Scientist: The starting design is a 93-residue minibinder against a KEOPS complex subunit from an Altiarchaeales archaeon.

Target: MKIKARLILESKDAKVVSKSLDIDNVLLDNLKIKTYDHGNKVVTEIKTTNLKSLLNTIEDLLQCYSVAEKLV

Starting binder: MEEFAKEKGLELIEKRILKIDGAKWIIILYKMKNNDYVLNIIKEIDGKYKLMSYNLPVDSDDDEPPVTFEMSDWVSKEELIKQAKENLESFLQ

This is the structural model for those sequences.
């Protein structure tokens, strides 16, 4: 099972917020996460082998995004 | 909206609710009959909503992720539900 997701979150300072999230990016055999900015949007791409890791990654992303977005 | 998804043959797999700094996030995962998934992420602040909807293919050979739908503006609950139904119908085509 391979699942691909691309989550897009609006940001007041997408470059700063995406860099904050990019530090936490993961490259494992069963989980790949990449975050970058595109315009006023923070884009996170997730590749995973199971739904639980997908949902856990999304929760962590939303928590980290919310902290970073609050500071910009 | 859950009743509408069930009518369209989707199975509710998981629902998670997060509260982060005055915002409520709702993450809802459905399984489609074709074994792909639909993911809705809803942000709620003070009775206003934003929705992001994703069709998640399983074992796709495509290099690009699927197209997502997101609302750019804060909307009422009624408009949120309308948009969620429209997004779901688009994924079922």
């Amino acid at each position: 099972m391979k699942i691909k997701a691309r989550l897009i979150l609006e940001s007041k300072d997408a470059k700063v917020v995406s860099k904050s999230l990019d530090i936490d990016n993961v490259l494992l055999d069963n989980l790949k996460i990449k975050t970058y900015d595109h315009g006023n949007k923070v884009v996170t791409e997730i590749k995973t082998t199971n739904l639980k890791s997908l949902l856990n990654t999304i929760e962590d992303l939303l928590q980290c995004y919310s902290v970073a977005e609050k500071l910009v | 909206m859950e009743e509408f998804a069930k009518e369209k043959g989707l199975e509710l797999i998981e629902k998670r609710i997060l509260k982060i700094d005055g915002a409520k996030w709702i993450i809802i995962l459905y399984k489609m009959k074709n074994n792909d998934y639909v993911l809705n992420i809803i942000k709620e602040i003070d009775g206003k909503y934003k929705l992001m909807s994703y069709n998640l293919p399983v074992d796709s050979d495509d290099d690009e992720p699927p197209v997502t739908f997101e609302m750019s503006d804060w909307v009422s609950k009624e408009e949120l539900i309308k948009q969620a139904k429209e997004n779901l119908e688009s994924f079922l085509q």

How does it sit?

Colleague: Its sheet covers the target's helical face around L55, E59 and L62, while a long loop and the neighboring strands follow the target's first strand. All structures and outcomes here are computed, so experiments might disagree.

Scientist: Binder Y54 rests on target L7, S60 grazes target K4, and V75 has no steady contact. Could Y54->I/S60->A/V75->I weaken the interaction?

Colleague: Unlikely; predicted binding stays similar, so the start remains the working design. I54 still covers target L7, suggesting the ring is dispensable, and A60 pairs backbones with target K2.

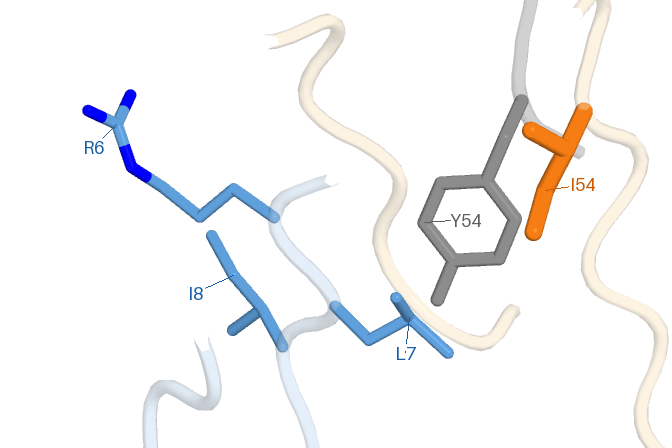
Y54->I near target R6, L7 and I8, with the old side chain gray, the new one orange and the target blue. The close-ups each come from a single predicted structure, whose polar contacts are dashed; a bond that most other predictions lack is treated as absent in the text.

Scientist: D59 touches target M1 and hydrogen-bonds to target K2, while P65 and, faintly, T68 meet target R6. How's binding affected by D59->R/P65->M/T68->G?

Colleague: It isn't, really, in the prediction. R59 loses those bonds, but M65 keeps the packing, and new contacts with target I8 and I58 may compensate.

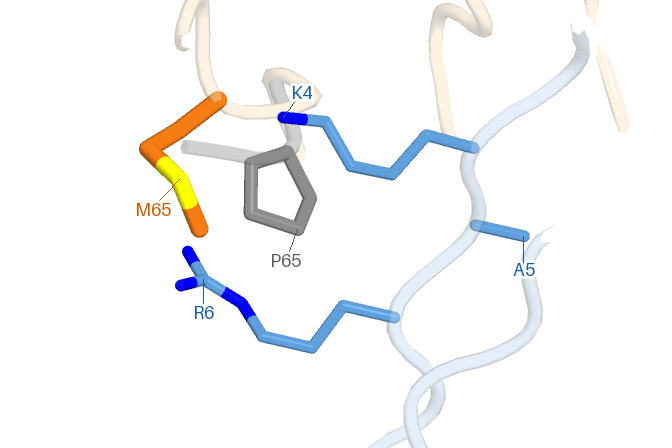
P65->M beside target K4, A5 and R6.

Scientist: Neither V67 nor M71 steadily touches the target. What would you anticipate from V67->A/M71->Q?

Colleague: A predicted improvement, and this becomes the working design. Q71's amide hydrogen-bonds to the backbone of target E10, which methionine's side chain cannot readily do. That may explain it, though A67 arrives too.

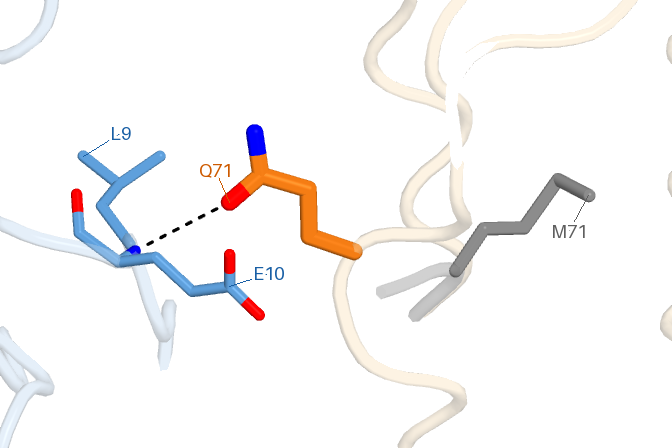
M71->Q near target L9 and E10.

Scientist: L56 sits against target I3 and A5, V58 brushes the target's first residues, and S60's backbone bonds to target K4. Does L56->W/V58->D/S60->W weaken or strengthen binding?

Colleague: It weakens it greatly in the model. The binder shifts, W60 reaches target E45 and K47, and loop bonds to target K2 and K4 disappear. The tryptophans may be too bulky here.

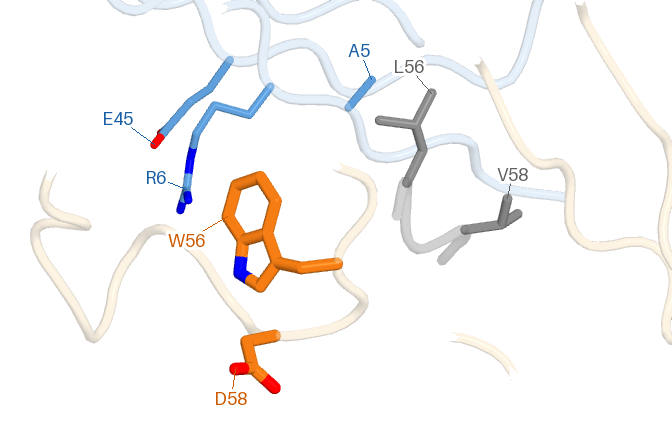
L56->W/V58->D with target A5, R6 and E45, the old binder overlaid on the new pose.

Scientist: M52 lies on target L9, and D63 has no steady partner. Is it true that M52->F/D63->E leaves binding unaffected?

Colleague: No, predicted binding drops. F52 still meets target L9, and E63 skims target K4. The contacts offer no clear explanation.

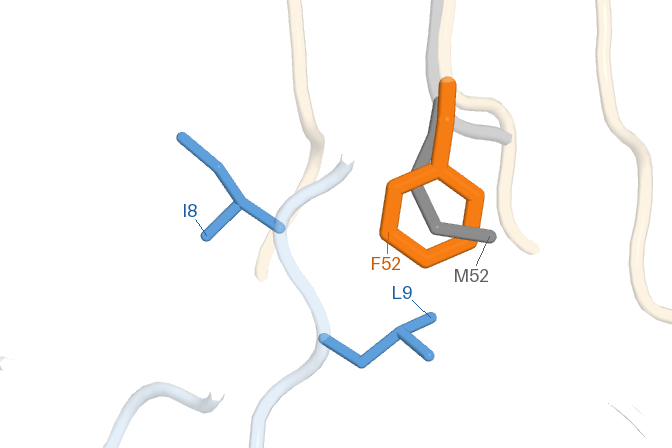
M52->F beside target I8 and L9.

Scientist: I41 touches target L7, and L56 covers target I3 and A5. Could I41->V/L56->A weaken the interaction?

Colleague: Yes, the predicted loss is large. V41 keeps its contact, but A56 loses both, and D59's bonds to target K2 go. Alanine is probably too short to fill that hydrophobic patch.

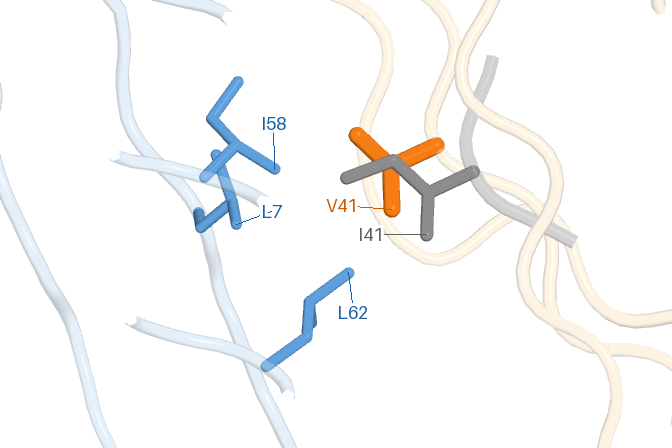
I41->V among target L7, I58 and L62.

Scientist: I13 grazes target L51, and P57 grazes target K2 to K4, beside L56's patch. How does I13->Q/L56->T/P57->D affect binding?

Colleague: Negatively, by prediction. D57 gains a backbone bond and a salt bridge with target K4, but Q13 loses touch and T56 hardly reaches the patch. Polar gains apparently don't repay the lost packing.

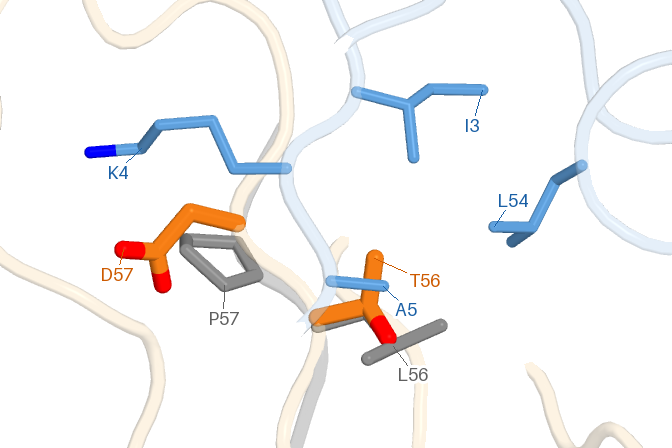
L56->T/P57->D near target I3, K4, A5 and L54.

Scientist: V58 brushes target M1, P66 leans on target R6, and Q71 bonds to target E10. What would you expect from V58->Q/P66->L/Q71->N?

Colleague: A computed decline. Q58 settles on target M1, but L66 and N71 lose their contacts. Asparagine may be too short, and leucine lacks proline's backbone restraint.

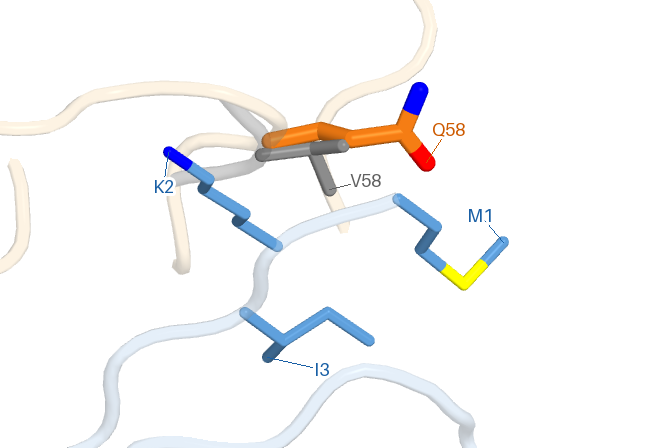
V58->Q beside target M1, K2 and I3.

Scientist: L29 covers target L51 and L55, L39 meets target I58, and D62's backbone bonds to target K4. Does L29->N/L39->I/D62->V strengthen or weaken binding?

Colleague: The prediction is that it weakens it. V62 keeps the bond, but I39 only skims the helix, and N29 puts a polar amide against two target leucines, probably a poor match.

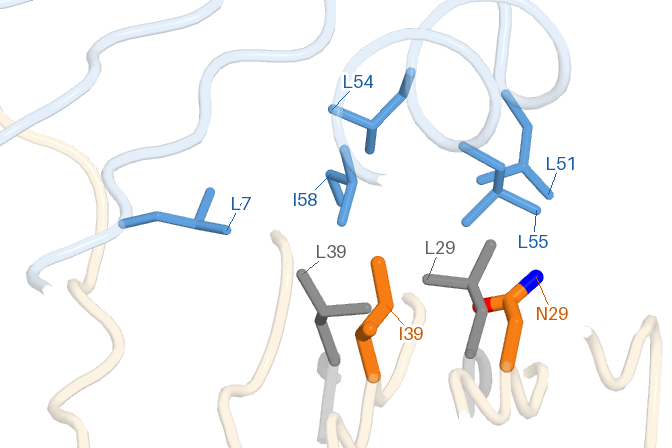
L29->N/L39->I with target L7, L51, L54, L55 and I58.

Scientist: E14 rests on target L55, and D63 has no steady contact. Would E14->Y/D63->M leave binding unaffected?

Colleague: No, modelled binding falls sharply. Y14 stays on target L55, but M63 lands on target E45 to K47, the pose moves, and R16 loses its bond to target N56. The new hydrophobic side chain may favor a competing position.

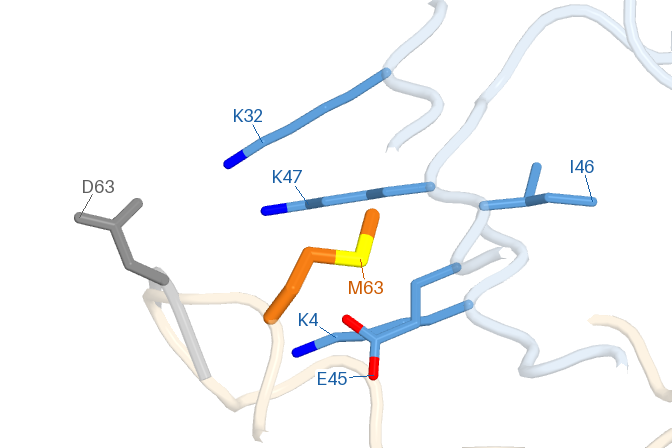
D63->M with target K4, K32, E45, I46 and K47, the old binder overlaid on the new pose.

Scientist: L18 lies over target E59 and L62, L29 over target L51 and L55, and D59 bonds to target K2. Could L18->Q/L29->D/D59->N weaken the interaction?

Colleague: Yes, that is the prediction. N59 keeps its bonds and Q18 gains one to target E59's backbone, but Q18 leaves target L62 and D29 leaves target L55. Polar replacements seem to cover these leucines poorly.

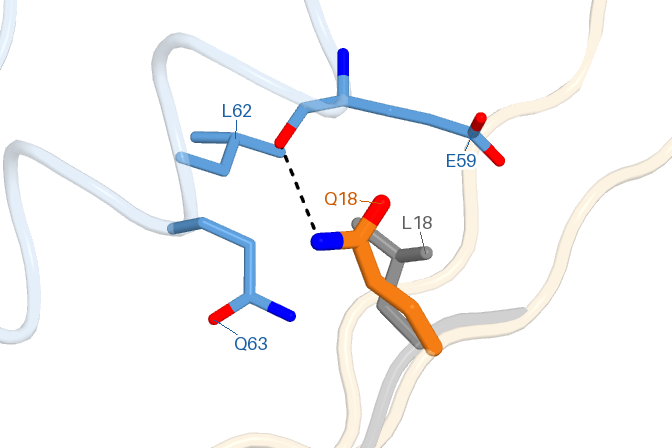
L18->Q near target E59, L62 and Q63.

Scientist: R16 touches target L55, bonds to target N56 and pairs with target E59. P66 meets target R6, and E70 meets target I8 and K41. How's binding affected by R16->M/P66->A/E70->D?

Colleague: Very negatively, in the model. M16 retains only the packing on target L55, A66 scarcely reaches, and D70 loses contact. Losing arginine's charge and hydrogen bonding plausibly matters, though no step isolates it.

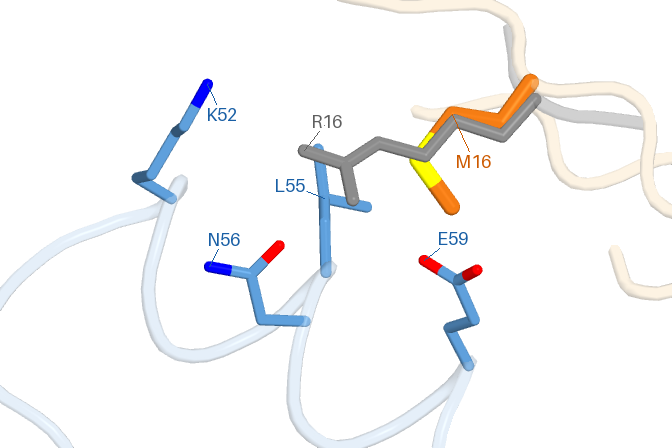
R16->M with target K52, L55, N56 and E59.

Scientist: I41 touches target L7, Y54 lies along target R6 to I8, and E70 packs against target I8 and salt-bridges target K41. What do you anticipate from I41->L/Y54->H/E70->L?

Colleague: Essentially no predicted change, so the working design stays. L41 moves to target L62, H54 bonds to target R6's backbone, and L70 still covers target I8. The salt bridge looks expendable in this combination.

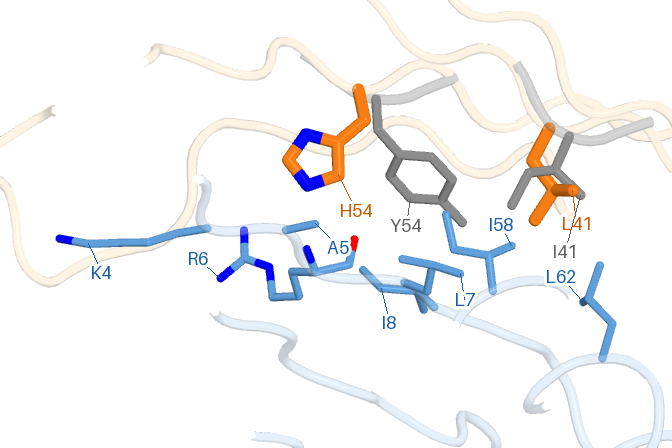
Y54->H/I41->L with target K4 through I8, I58 and L62.

Scientist: With I41 on target L7 and P65 on target R6, does I41->F/P65->V weaken or strengthen binding?

Colleague: It is predicted to weaken it badly. V65 keeps its contact, while F41 touches target L7, L9, I58 and L62. Despite that reach, the ring may crowd the space between the target's strand and helix.

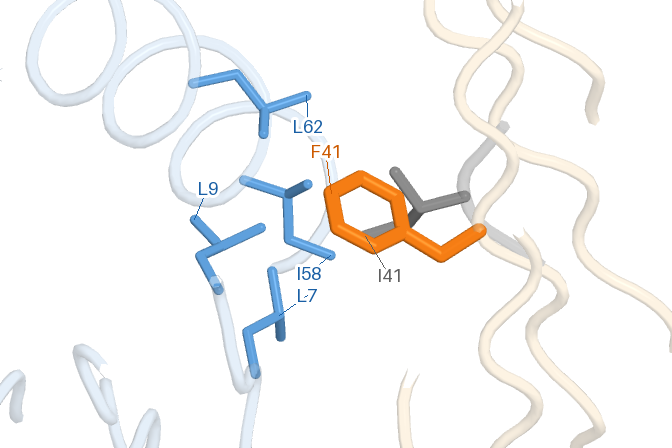
I41->F among target L7, L9, I58 and L62.

Scientist: I26 and E64 have no steady contacts, and P65 rests on target R6. Is it true that I26->T/E64->S/P65->E leaves binding unaffected?

Colleague: No, predicted binding rises, making this the working design. E65 salt-bridges target R6, S64's backbone bonds to target K4, and V58 and S60 replace D59 in pairing with target K2. An acid suits this basic stretch, although the credit can't be divided.

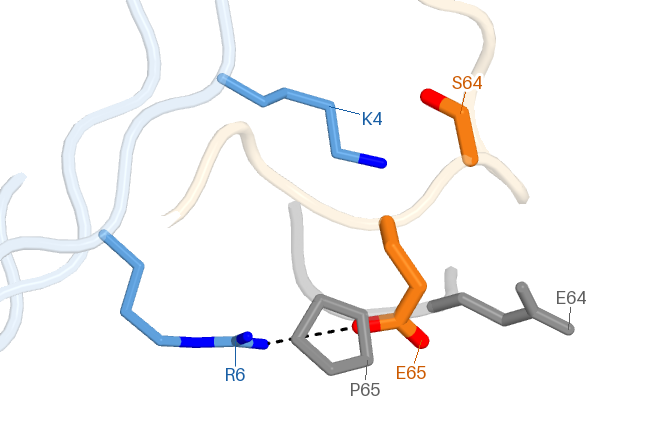
P65->E/E64->S beside target K4 and R6.

Scientist: L29 touches target L51, D63 grazes target K4, and P66 spans target K4 to R6. Could L29->F/D63->Q/P66->I weaken the interaction?

Colleague: Yes, severely, by prediction. F29 reaches more target leucines and Q63 bonds to target K4, but I66 loses that lysine, and V58 and S60 unpair from target K2. Proline may have held the loop in shape.

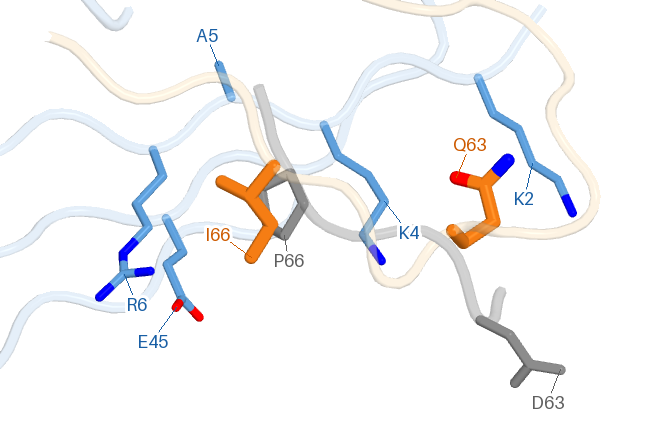
P66->I/D63->Q with target K2, K4, A5, R6 and E45.

Scientist: D21 salt-bridges target K70, and I27 sits on target L62. How does D21->G/I27->V affect binding?

Colleague: Hardly at all, in the model, so the working design stands. Both contacts fade, but I20 now meets target L62, perhaps compensating.

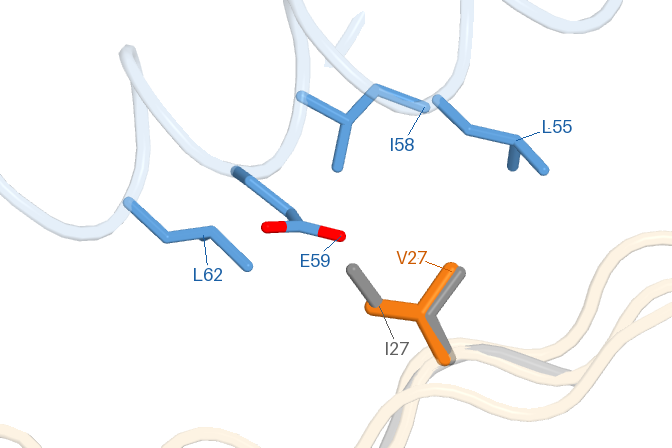
I27->V near target L55, I58, E59 and L62.

Scientist: Which design comes out best?

Colleague: The one carrying I26->T/E64->S/P65->E/V67->A/M71->Q, with better predicted binding than the start and a confidently modelled interface.

Final binder: MEEFAKEKGLELIEKRILKIDGAKWTIILYKMKNNDYVLNIIKEIDGKYKLMSYNLPVDSDDDSEPATFEQSDWVSKEELIKQAKENLESFLQ

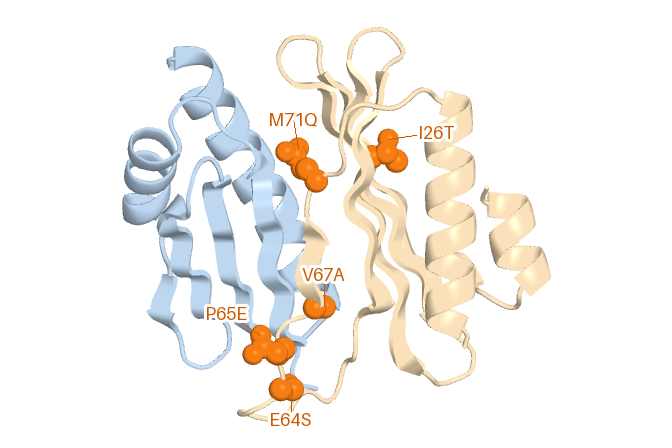
The whole final complex, target pale blue and binder pale orange, with side chains that differ from the start as orange spheres.

Scientist: So what does this target want?

Colleague: Most mutations come in groups, so individual roles are inferred. On the target's helix, the predictions favor binder leucines at 18 and 29, and R16 facing target N56 and E59. Along its first strand, they favor L56 on target I3, M52 on target L9, and a medium aliphatic residue at binder 41. They also favor backbone pairing along target K2 to I8, supported by binder P66, with E65 opposite target R6 and Q71 reaching target E10's backbone.

They disfavor polar residues at binder 18 and 29, much smaller or larger ones at 56, aromatic rings at 29 and 41, and bulky hydrophobic side chains at loop positions 60 and 63.